The target is a rubrerythrin diiron-binding domain-containing protein from Bacteria, possibly one domain of a longer chain. No experiment stands behind what follows: the structures are computed, and so is every effect on binding.

Target sequence: MEGIQTLSRLDAALISEKKTIDFFVEQAKRIKNPLGKEMLKDLTEKGRRNFRMLYRLRRRRTGRRFTASDSAGEPVFVFGDRADDFETGLSREIARALTDYDDYTILEAASSLIEKASTYFSHFSGMIKDPAEKELFRSLAGMKRENFLDIRDVEEYLKDPASWFAEKEHHGLDGA
Starting binder sequence: MKEKLKEFIENSDLLEEDKEENKDAIEDFFENGDEEARDDALLLFDVFDPDAYEEFKKLLDQV

Computed backbone of the complex, before any changes:
């Protein structure tokens, strides 16, 4: 039971990272604003680092390779919340972005995706008993939350650049 | 063909650790007939160097 549930969580996390990487790669080609484009590229690389870590962990624990067809595995434990199924929510955000090419809408979809991932990883860490796996999912949730805040900052700039610069001068923050 | 694919991987924009994972998958495919390893090698390019994915796939499909 424990090994099967652990594998399902790792598979769901890998699926999540791949789907969000694919989204970021594709939207980075579409987004017109250079700040938004660089941020999507940065999110892509962060997602790749997470994918690599999870891929290696899964490989170490199972001795088996992860493939796209593994997405048909056992998602029940990882997606126990019926109202906000992680995979269904992820597909919905991707579909929304595909119907509108506006830079702001792309970033809104990206921030929503990241926030959902952060929430799910935080929930998984709360249910995990193994200390190393628990810390892994807490760390993933924390990184997604930081990425969410970075996306929000770029969204604020796109909405009102003058207010954005005024806020940065008062806080001494740099959006780089 | 195995060596040609490994050379393609080595010259790609993959990070060193990603190259090692991809070459391991290719070795597994050729030595053991592991079709999942073939699909995994494609997945690793799709994730880590998507610009090279189509050319890598074309080379791999010749096998």

The binder is a small helical protein of 63 residues, and it is strongly acidic. The target surface it meets is rich in arginine, with Arg48, Arg52, Arg56, Arg59, Arg64 and Arg65 all close by. In the starting model, two binder helices do most of the work. On helix 2, Glu17 forms salt bridges with target Arg52 and Arg56, Asp18 with Arg52, Glu21 with Arg59 and Asp28 with Arg65, while Glu21 also packs against target Tyr55. On helix 3, Asp40 pairs with Arg65 and hydrogen-bonds to Tyr55. Nearby, Leu43, Val47 and Phe48 form a greasy patch over target Lys18, Phe51, Phe66 and neighboring residues. Asp46 pairs with Lys18 but also lies near the target's Asp22, which has the same charge. This is the first working design. Each step below changes the current working design, and a change is kept only if predicted binding improves.

Problem: Asp24 is on binder helix 2, where it makes only slight contact with target Arg65. The mutation is Asp24Tyr, which swaps a small acid for a large aromatic ring. What happens to predicted binding?

Solution: Predicted binding is weaker, so the working design stays as it is. The model finds no pose it can trust for the mutant, which means no new contacts can be read. One possible reason is the loss of a negative charge beside an arginine-rich surface.

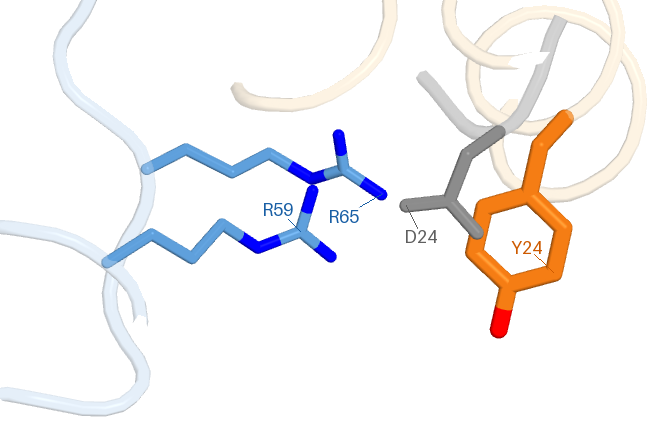
Close-up of Asp24Tyr near target Arg59 and Arg65, with the old side chain gray, the new one orange and the target's residues blue. In every panel, a dashed line is a polar contact in that particular model; a bond that most other predictions lack is treated as absent in the text.

Problem: Val47, on binder helix 3, packs on target Lys18 and Phe51, and its backbone hydrogen-bonds to Arg48. The mutation is Val47Leu, which makes a greasy side chain slightly larger. Does the extra bulk help?

Solution: Predicted binding is far stronger, and Leu47 enters the working design. Leu47 still packs on Lys18 and Phe51, but its backbone hydrogen bond now goes to Arg52. The whole pose shifts, and binder Leu15 now packs on Tyr55. A larger nonpolar side chain probably suits this greasy patch, though the shift may account for part of the gain.

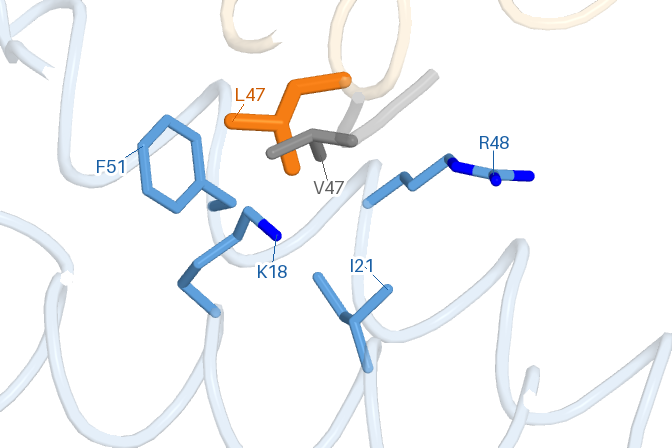
Close-up of Val47Leu near target Lys18, Ile21, Arg48 and Phe51.

Problem: In the shifted pose, Asp40 on helix 3 packs on target Thr67. Its side chain hydrogen-bonds to the backbone of Ala68, and its own backbone hydrogen-bonds to Arg65. The mutation is Asp40Ser, which removes the charge but keeps a small polar group. How does the design fare?

Solution: The mutation is predicted to be neutral, and Asp40 stays for now. Ser40 hydrogen-bonds to Tyr55 and to the backbone of Phe66, and packs on Arg65. The pose moves again: Glu17 and Asp18 regain salt bridges to Arg56 and Arg52, while Leu15 loses its packing on Tyr55. These gains and losses may roughly cancel.

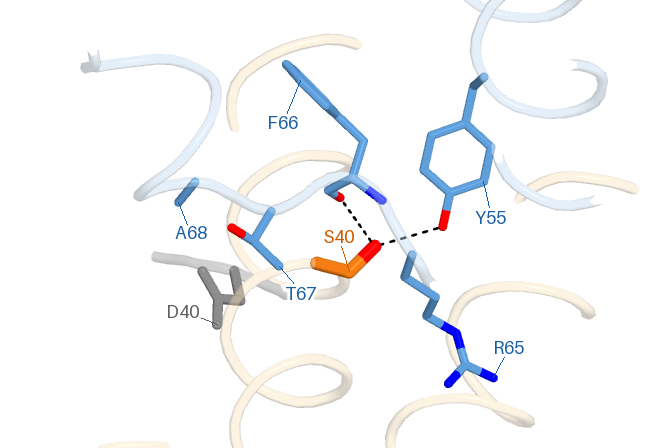
Close-up of Asp40Ser near target Tyr55, Arg65, Phe66, Thr67 and Ala68.

Problem: Leu47 now packs on target Lys18 and Phe51, with its backbone bonded to Arg52. The mutation is Leu47Trp, a much larger aromatic side chain at the same place. Is there room for it?

Solution: Predicted binding is far weaker, and Leu47 remains. The model settles on no reliable pose, so the new contacts are unknown. Tryptophan is probably too big for a site that accepts valine and leucine.

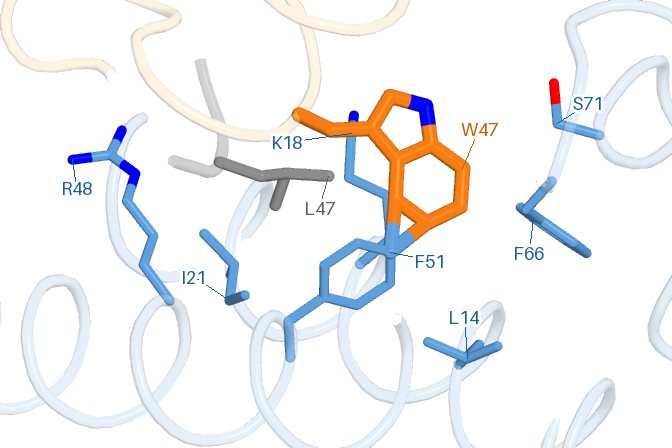
Close-up of Leu47Trp near target Lys18, Ile21, Arg48, Phe51 and Phe66.

Problem: Three helix 3 mutations are made together: Asp40Ser, Asp46Lys and Leu47Val. Asp40 and Leu47 have the contacts already described. Asp46 forms a salt bridge with target Arg48, and its backbone hydrogen-bonds to the same residue, but it also sits near the like-charged Asp22. What does the set do?

Solution: Predicted binding is stronger, and all three mutations are carried forward, so position 47 is valine again. Ser40 hydrogen-bonds to Tyr55 and to the backbone of Phe66, and packs on Arg65 and Thr67. Lys46 makes only faint contact with Lys18, while Val47 packs on Phe51 and its backbone bonds to Arg48. Elsewhere, Glu17 gains salt bridges to Arg52 and Arg56. Lysine does remove the like-charge clash with Asp22, but no step tests it alone, so the gain belongs to the set.

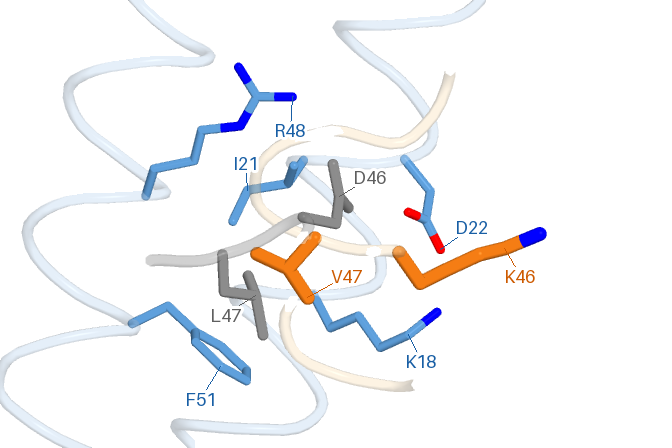
Close-up of Leu47Val and Asp46Lys near target Lys18, Ile21, Asp22, Arg48 and Phe51.

Problem: Asp18, on helix 2, forms a salt bridge with target Arg52. The mutation is Asp18Trp, which trades the charge for a large aromatic ring. Can packing replace the salt bridge?

Solution: The mutation is predicted to be strongly deleterious, and Asp18 stays. Trp18 packs on Tyr55, but the bridge to Arg52 is gone, and Asp24 also loses its salt bridges to Arg59 and Arg65. The new packing probably does not repay the lost charge pairing.

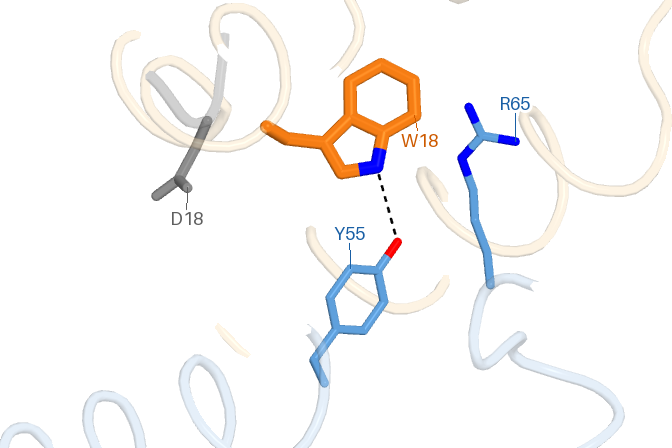
Close-up of Asp18Trp near target Tyr55 and Arg65, with the old binder laid onto the new pose.

Problem: Glu35, at the start of the region that helix 3 covers, has no steady contact with the target. The mutation is Glu35Lys, a full reversal of charge. Does it matter?

Solution: It is predicted to be neutral, and the working design is unchanged. Lys35 has no steady contact either, which fits a residue that plays little part in the interface.

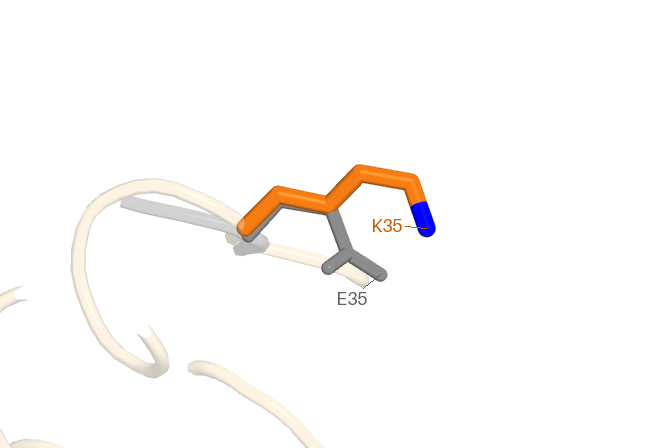
Close-up of Glu35Lys, with no target residue close enough to be drawn.

Problem: Three mutations come together: Asp18Asn, Glu21Ala and Phe48Asn. Asp18 pairs with target Arg52. Glu21 packs on and hydrogen-bonds to Tyr55, and forms salt bridges with Arg59 and Arg65. Phe48, on helix 3, packs on Arg48, Phe51 and Arg52. What is the combined effect?

Solution: Predicted binding is far weaker, and none of the three is kept. No dependable pose emerges, so the replacements have no readable contacts. Together they remove two negative charges and a large aromatic ring, a plausible cause of the loss, but the step cannot say which change costs most.

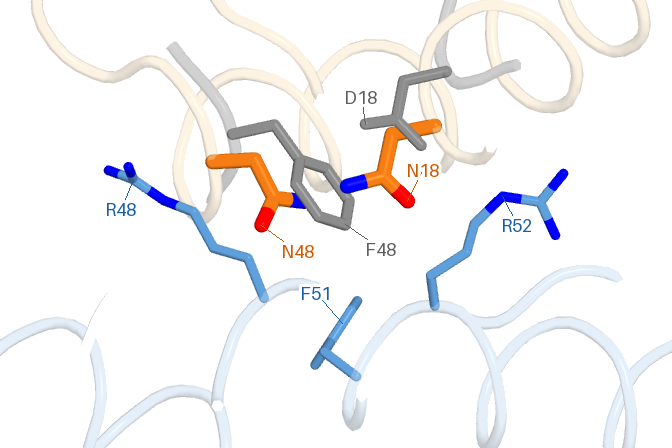
Close-up of Phe48Asn and Asp18Asn near target Arg48, Phe51 and Arg52.

Problem: The next set is Asp18Asn, Asp24Asn and Glu36Asp. Asp18 pairs with target Arg52, and Asp24 with Arg59 and Arg65. Glu36, on helix 3, pairs with Arg64 and packs on Thr67. Two residues lose their charge, and the third keeps its charge but becomes shorter. How does the design respond?

Solution: The set is predicted to be deleterious, and it is dropped. Asn18 and Asn24 are left with only marginal contact with Arg52 and Arg65. Asp36 still packs on Thr67 but no longer reaches Arg64 in a salt bridge. Lost charge pairing is the likely theme, though the share of each mutation is unknown.

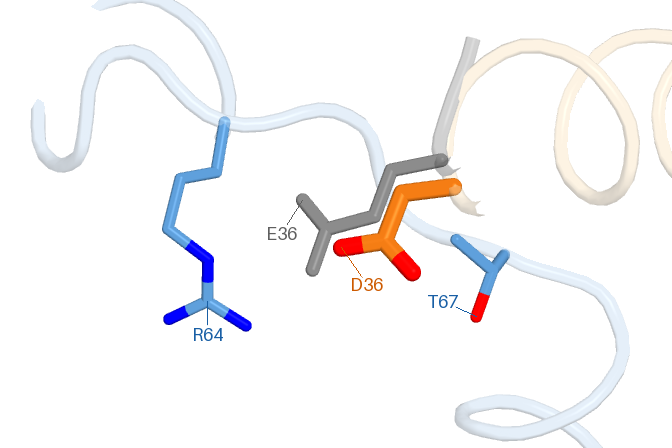
Close-up of Glu36Asp near target Arg64 and Thr67.

Problem: Leu14 lies in the loop before helix 2 and has no steady contact with the target. The mutation is Leu14Met, which exchanges one nonpolar side chain for a more flexible one. Does a change away from the interface register?

Solution: Predicted binding is stronger, and Met14 joins the working design. It touches the target no more than leucine did. Elsewhere, Glu21 gains a salt bridge to Arg56, Asp28 gains one to Arg59, and Pro50 packs on Val25, while Glu21 loses its hydrogen bond to Tyr55. The contacts do not show how residue 14 would bring this about, so the gain remains unexplained.

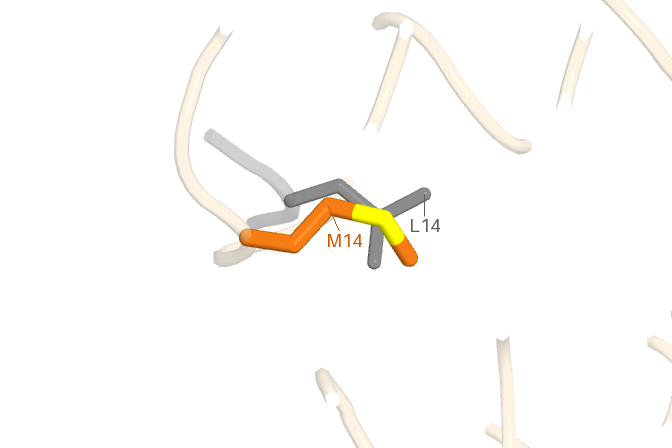
Close-up of Leu14Met, with no target residue close enough to be drawn.

Problem: Glu10Asp, Glu21Asp and Asp28Phe are made together. Glu10, on helix 1, has no steady target contact. Glu21 packs on target Tyr55 and forms salt bridges with Arg56, Arg59 and Arg65. Asp28, also on helix 2, pairs with Arg59 and Arg65. What follows?

Solution: Predicted binding is weaker, and the set is not adopted. Asp21 keeps only the salt bridge to Arg56, Phe28 packs on Arg65 without any charge pairing, and Asp10 still has no steady contact. On helix 3, Asp39 loses its packing on Thr67. Fewer salt bridges may explain the drop, but the three mutations cannot be separated.

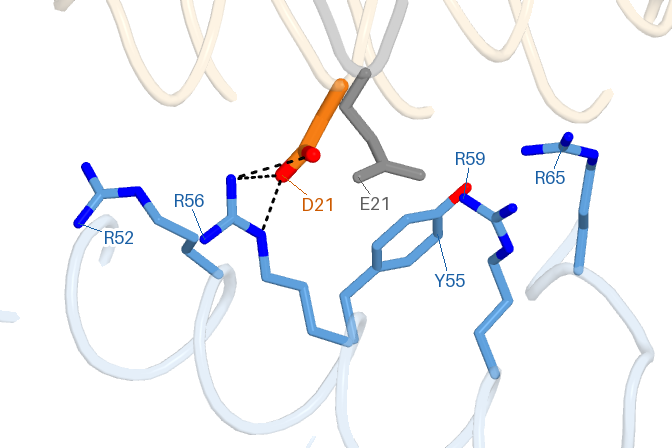
Close-up of Glu21Asp near target Arg52, Tyr55, Arg56, Arg59 and Arg65.

Problem: Glu17, on helix 2, packs on target Arg52 and forms salt bridges with Arg52 and Arg56. The mutation is Glu17Lys, which puts a positive charge where a negative one was. What should the predicted cost be?

Solution: There is hardly any: the mutation is predicted to be neutral, and Glu17 stays. Lys17 still packs on Arg52 but now sits beside it with the same charge, and both salt bridges are lost. The many other acids on the binder may soften the effect, but the local contacts alone would suggest a worse result.

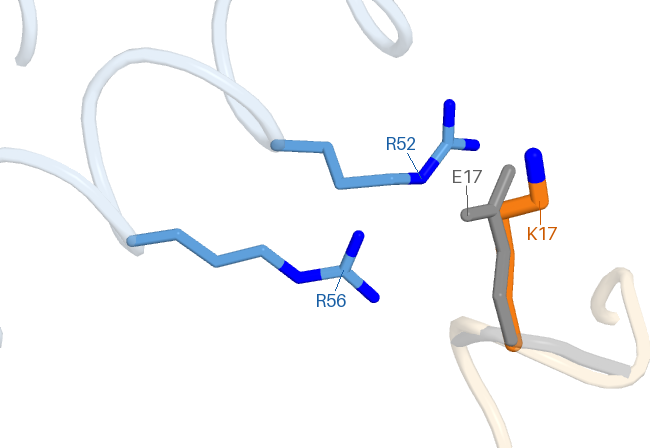
Close-up of Glu17Lys near target Arg52 and Arg56.

Problem: Asp18 pairs with target Arg52. The mutation is Asp18Glu, which keeps the charge and lengthens the side chain. Is charge enough?

Solution: Predicted binding is weaker, so aspartate stays. Glu18 still forms the salt bridge with Arg52, yet Glu21 loses its bridge to Arg56 and Asp28 its bridge to Arg59. Since the charge is unchanged, the extra length is the likely problem.

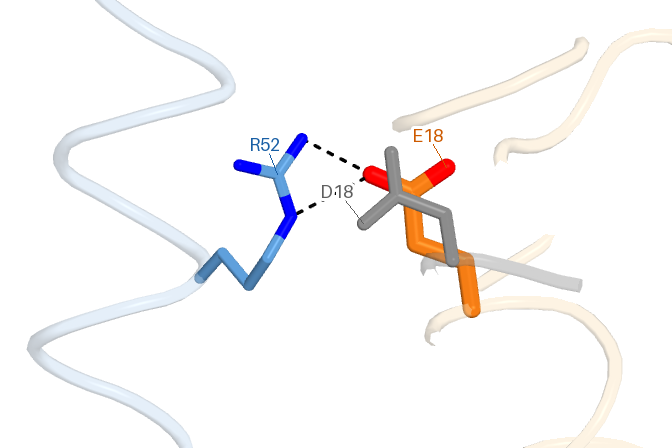
Close-up of Asp18Glu near target Arg52.

Problem: Glu21 packs on target Tyr55 and forms salt bridges with Arg56, Arg59 and Arg65. The mutation is Glu21Gln, nearly the same size but uncharged. Do three lost salt bridges show?

Solution: The mutation is predicted to be neutral, and Glu21 is retained. Gln21 keeps the packing on Tyr55 and gives up all three salt bridges. Similar size and preserved packing may be what matters most here.

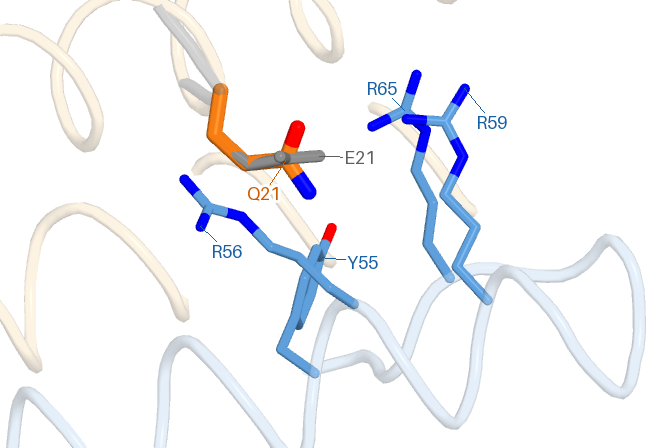
Close-up of Glu21Gln near target Tyr55, Arg56, Arg59 and Arg65.

Problem: Ser40 hydrogen-bonds to target Tyr55 and to the backbone of Phe66, and packs on Arg65 and Thr67. The mutation is Ser40Asp, which restores the original residue in the present working design. Does the acid do better now?

Solution: Predicted binding is far weaker, and Ser40 stays. Asp40 gains a salt bridge to Arg65 and still hydrogen-bonds to Tyr55, but it loses the bond to the Phe66 backbone and the packing on Thr67. Glu21 also loses its bridges to Arg56 and Arg65. The added charge may compete with Glu21 for the same arginine. The earlier swap at this position was neutral, so the effect depends on the surrounding design.

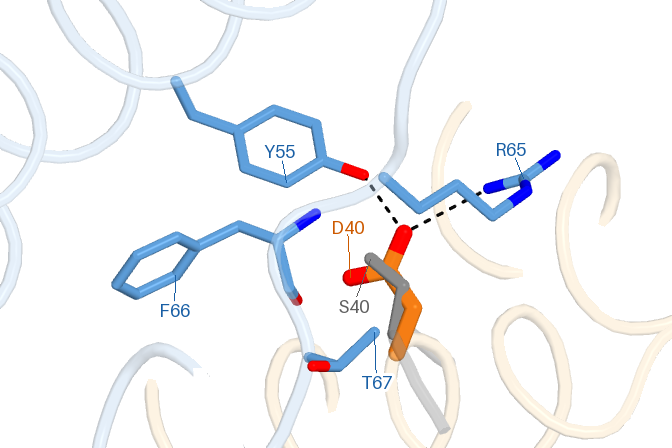
Close-up of Ser40Asp near target Tyr55, Arg65, Phe66 and Thr67.

Problem: Asp51, on helix 4, forms a salt bridge with target Lys29. The mutation is Asp51Glu, the same charge on a longer side chain. Does length matter here?

Solution: It is predicted to be neutral, and Asp51 remains. Glu51 makes the same salt bridge with Lys29, which fits the unchanged prediction.

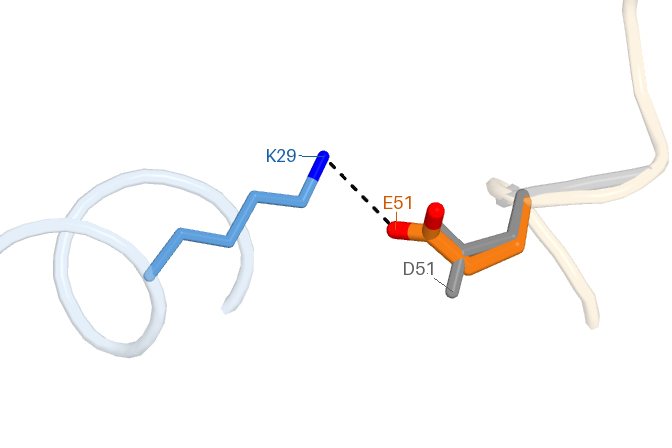
Close-up of Asp51Glu near target Lys29.

Problem: Asp24 now forms salt bridges with target Arg59 and Arg65. The mutation is Asp24Phe, an uncharged aromatic ring. How does it compare?

Solution: Predicted binding is about the same, and Asp24 is kept. Phe24 packs on Arg59 in place of the salt bridges, and that packing may offset the lost charge. Tyrosine looked worse here in the starting design, but the background was different, and the contacts do not settle why.

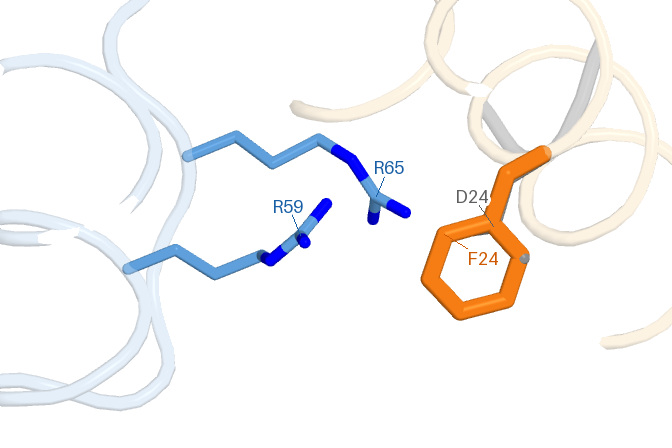
Close-up of Asp24Phe near target Arg59 and Arg65.

Problem: Leu15, in the loop before helix 2, makes only light contact with target Arg52. The mutation is Leu15Glu, which turns a nonpolar residue into an acid. Does another negative charge help?

Solution: The mutation is predicted to be neutral, and Leu15 stays. Glu15 forms a salt bridge with Arg52 but also lies near the target's Glu45, which carries the same charge. Attraction and repulsion may largely cancel.

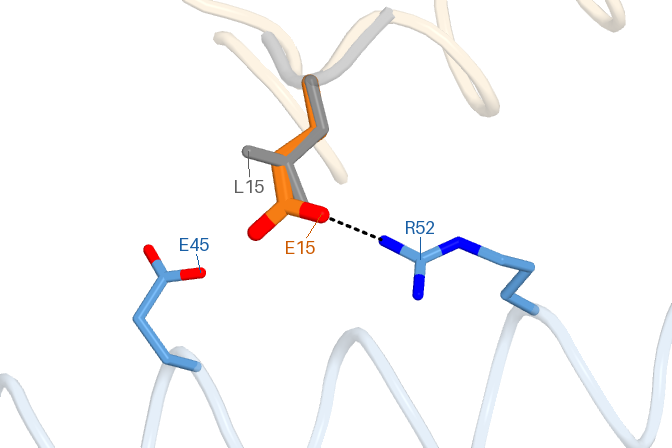
Close-up of Leu15Glu near target Glu45 and Arg52.

Problem: Asp24 still pairs with target Arg59 and Arg65. The mutation is Asp24Glu, a longer acid. Is anything gained or lost?

Solution: Predicted binding is essentially unchanged, and Asp24 stays. Glu24 keeps the salt bridge to Arg59 but not the one to Arg65. Retaining the charge and one bridge is probably enough.

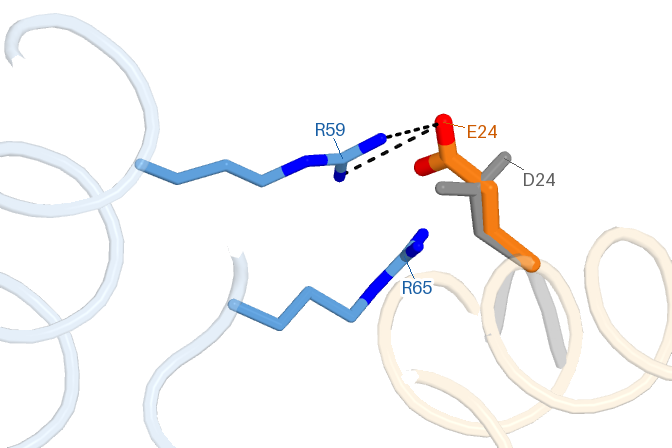
Close-up of Asp24Glu near target Arg59 and Arg65.

The best design overall is therefore the one reached with Leu14Met. It differs from the start by Leu14Met, Asp40Ser and Asp46Lys, and its predicted binding is far stronger than that of the starting design.

Final binder sequence: MKEKLKEFIENSDMLEEDKEENKDAIEDFFENGDEEARDSALLLFKVFDPDAYEEFKKLLDQV

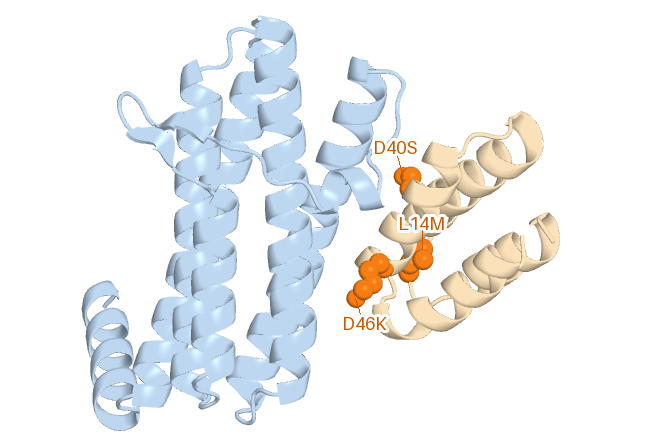
The whole final complex, with the target pale blue, the binder pale orange and the side chains that differ from the start shown as orange spheres.

What does this target want from a binder? The predictions favor an acidic helix 2 facing the arginines, but not every acid counts equally. Position 18 is the most demanding: aspartate is favored, glutamate is weaker and tryptophan far weaker, while asparagine appears only in sets that lose. Position 21 seems to need a side chain of glutamate's size against Tyr55 more than it needs charge, since glutamine is neutral; alanine and aspartate fall only within losing sets. Positions 17 and 24 are more forgiving, although tyrosine at 24 is weaker in the starting design.

On helix 3, the predictions favor a small polar serine at 40 in the final background, and a medium-sized nonpolar residue at 47. Leucine beats valine there in the starting design, valine returns within a winning set, and tryptophan should be avoided. Phe48 packs on Arg48 and Phe51 and is worth keeping, though its replacement was tested only in company. The same caution covers Glu36, Asp28 and the lysine at 46. At 51, either acid serves to pair with Lys29. The broader lesson is that a new salt bridge is no guarantee of stronger predicted binding: what matters is whether the side chain fits and leaves its neighbors' contacts intact.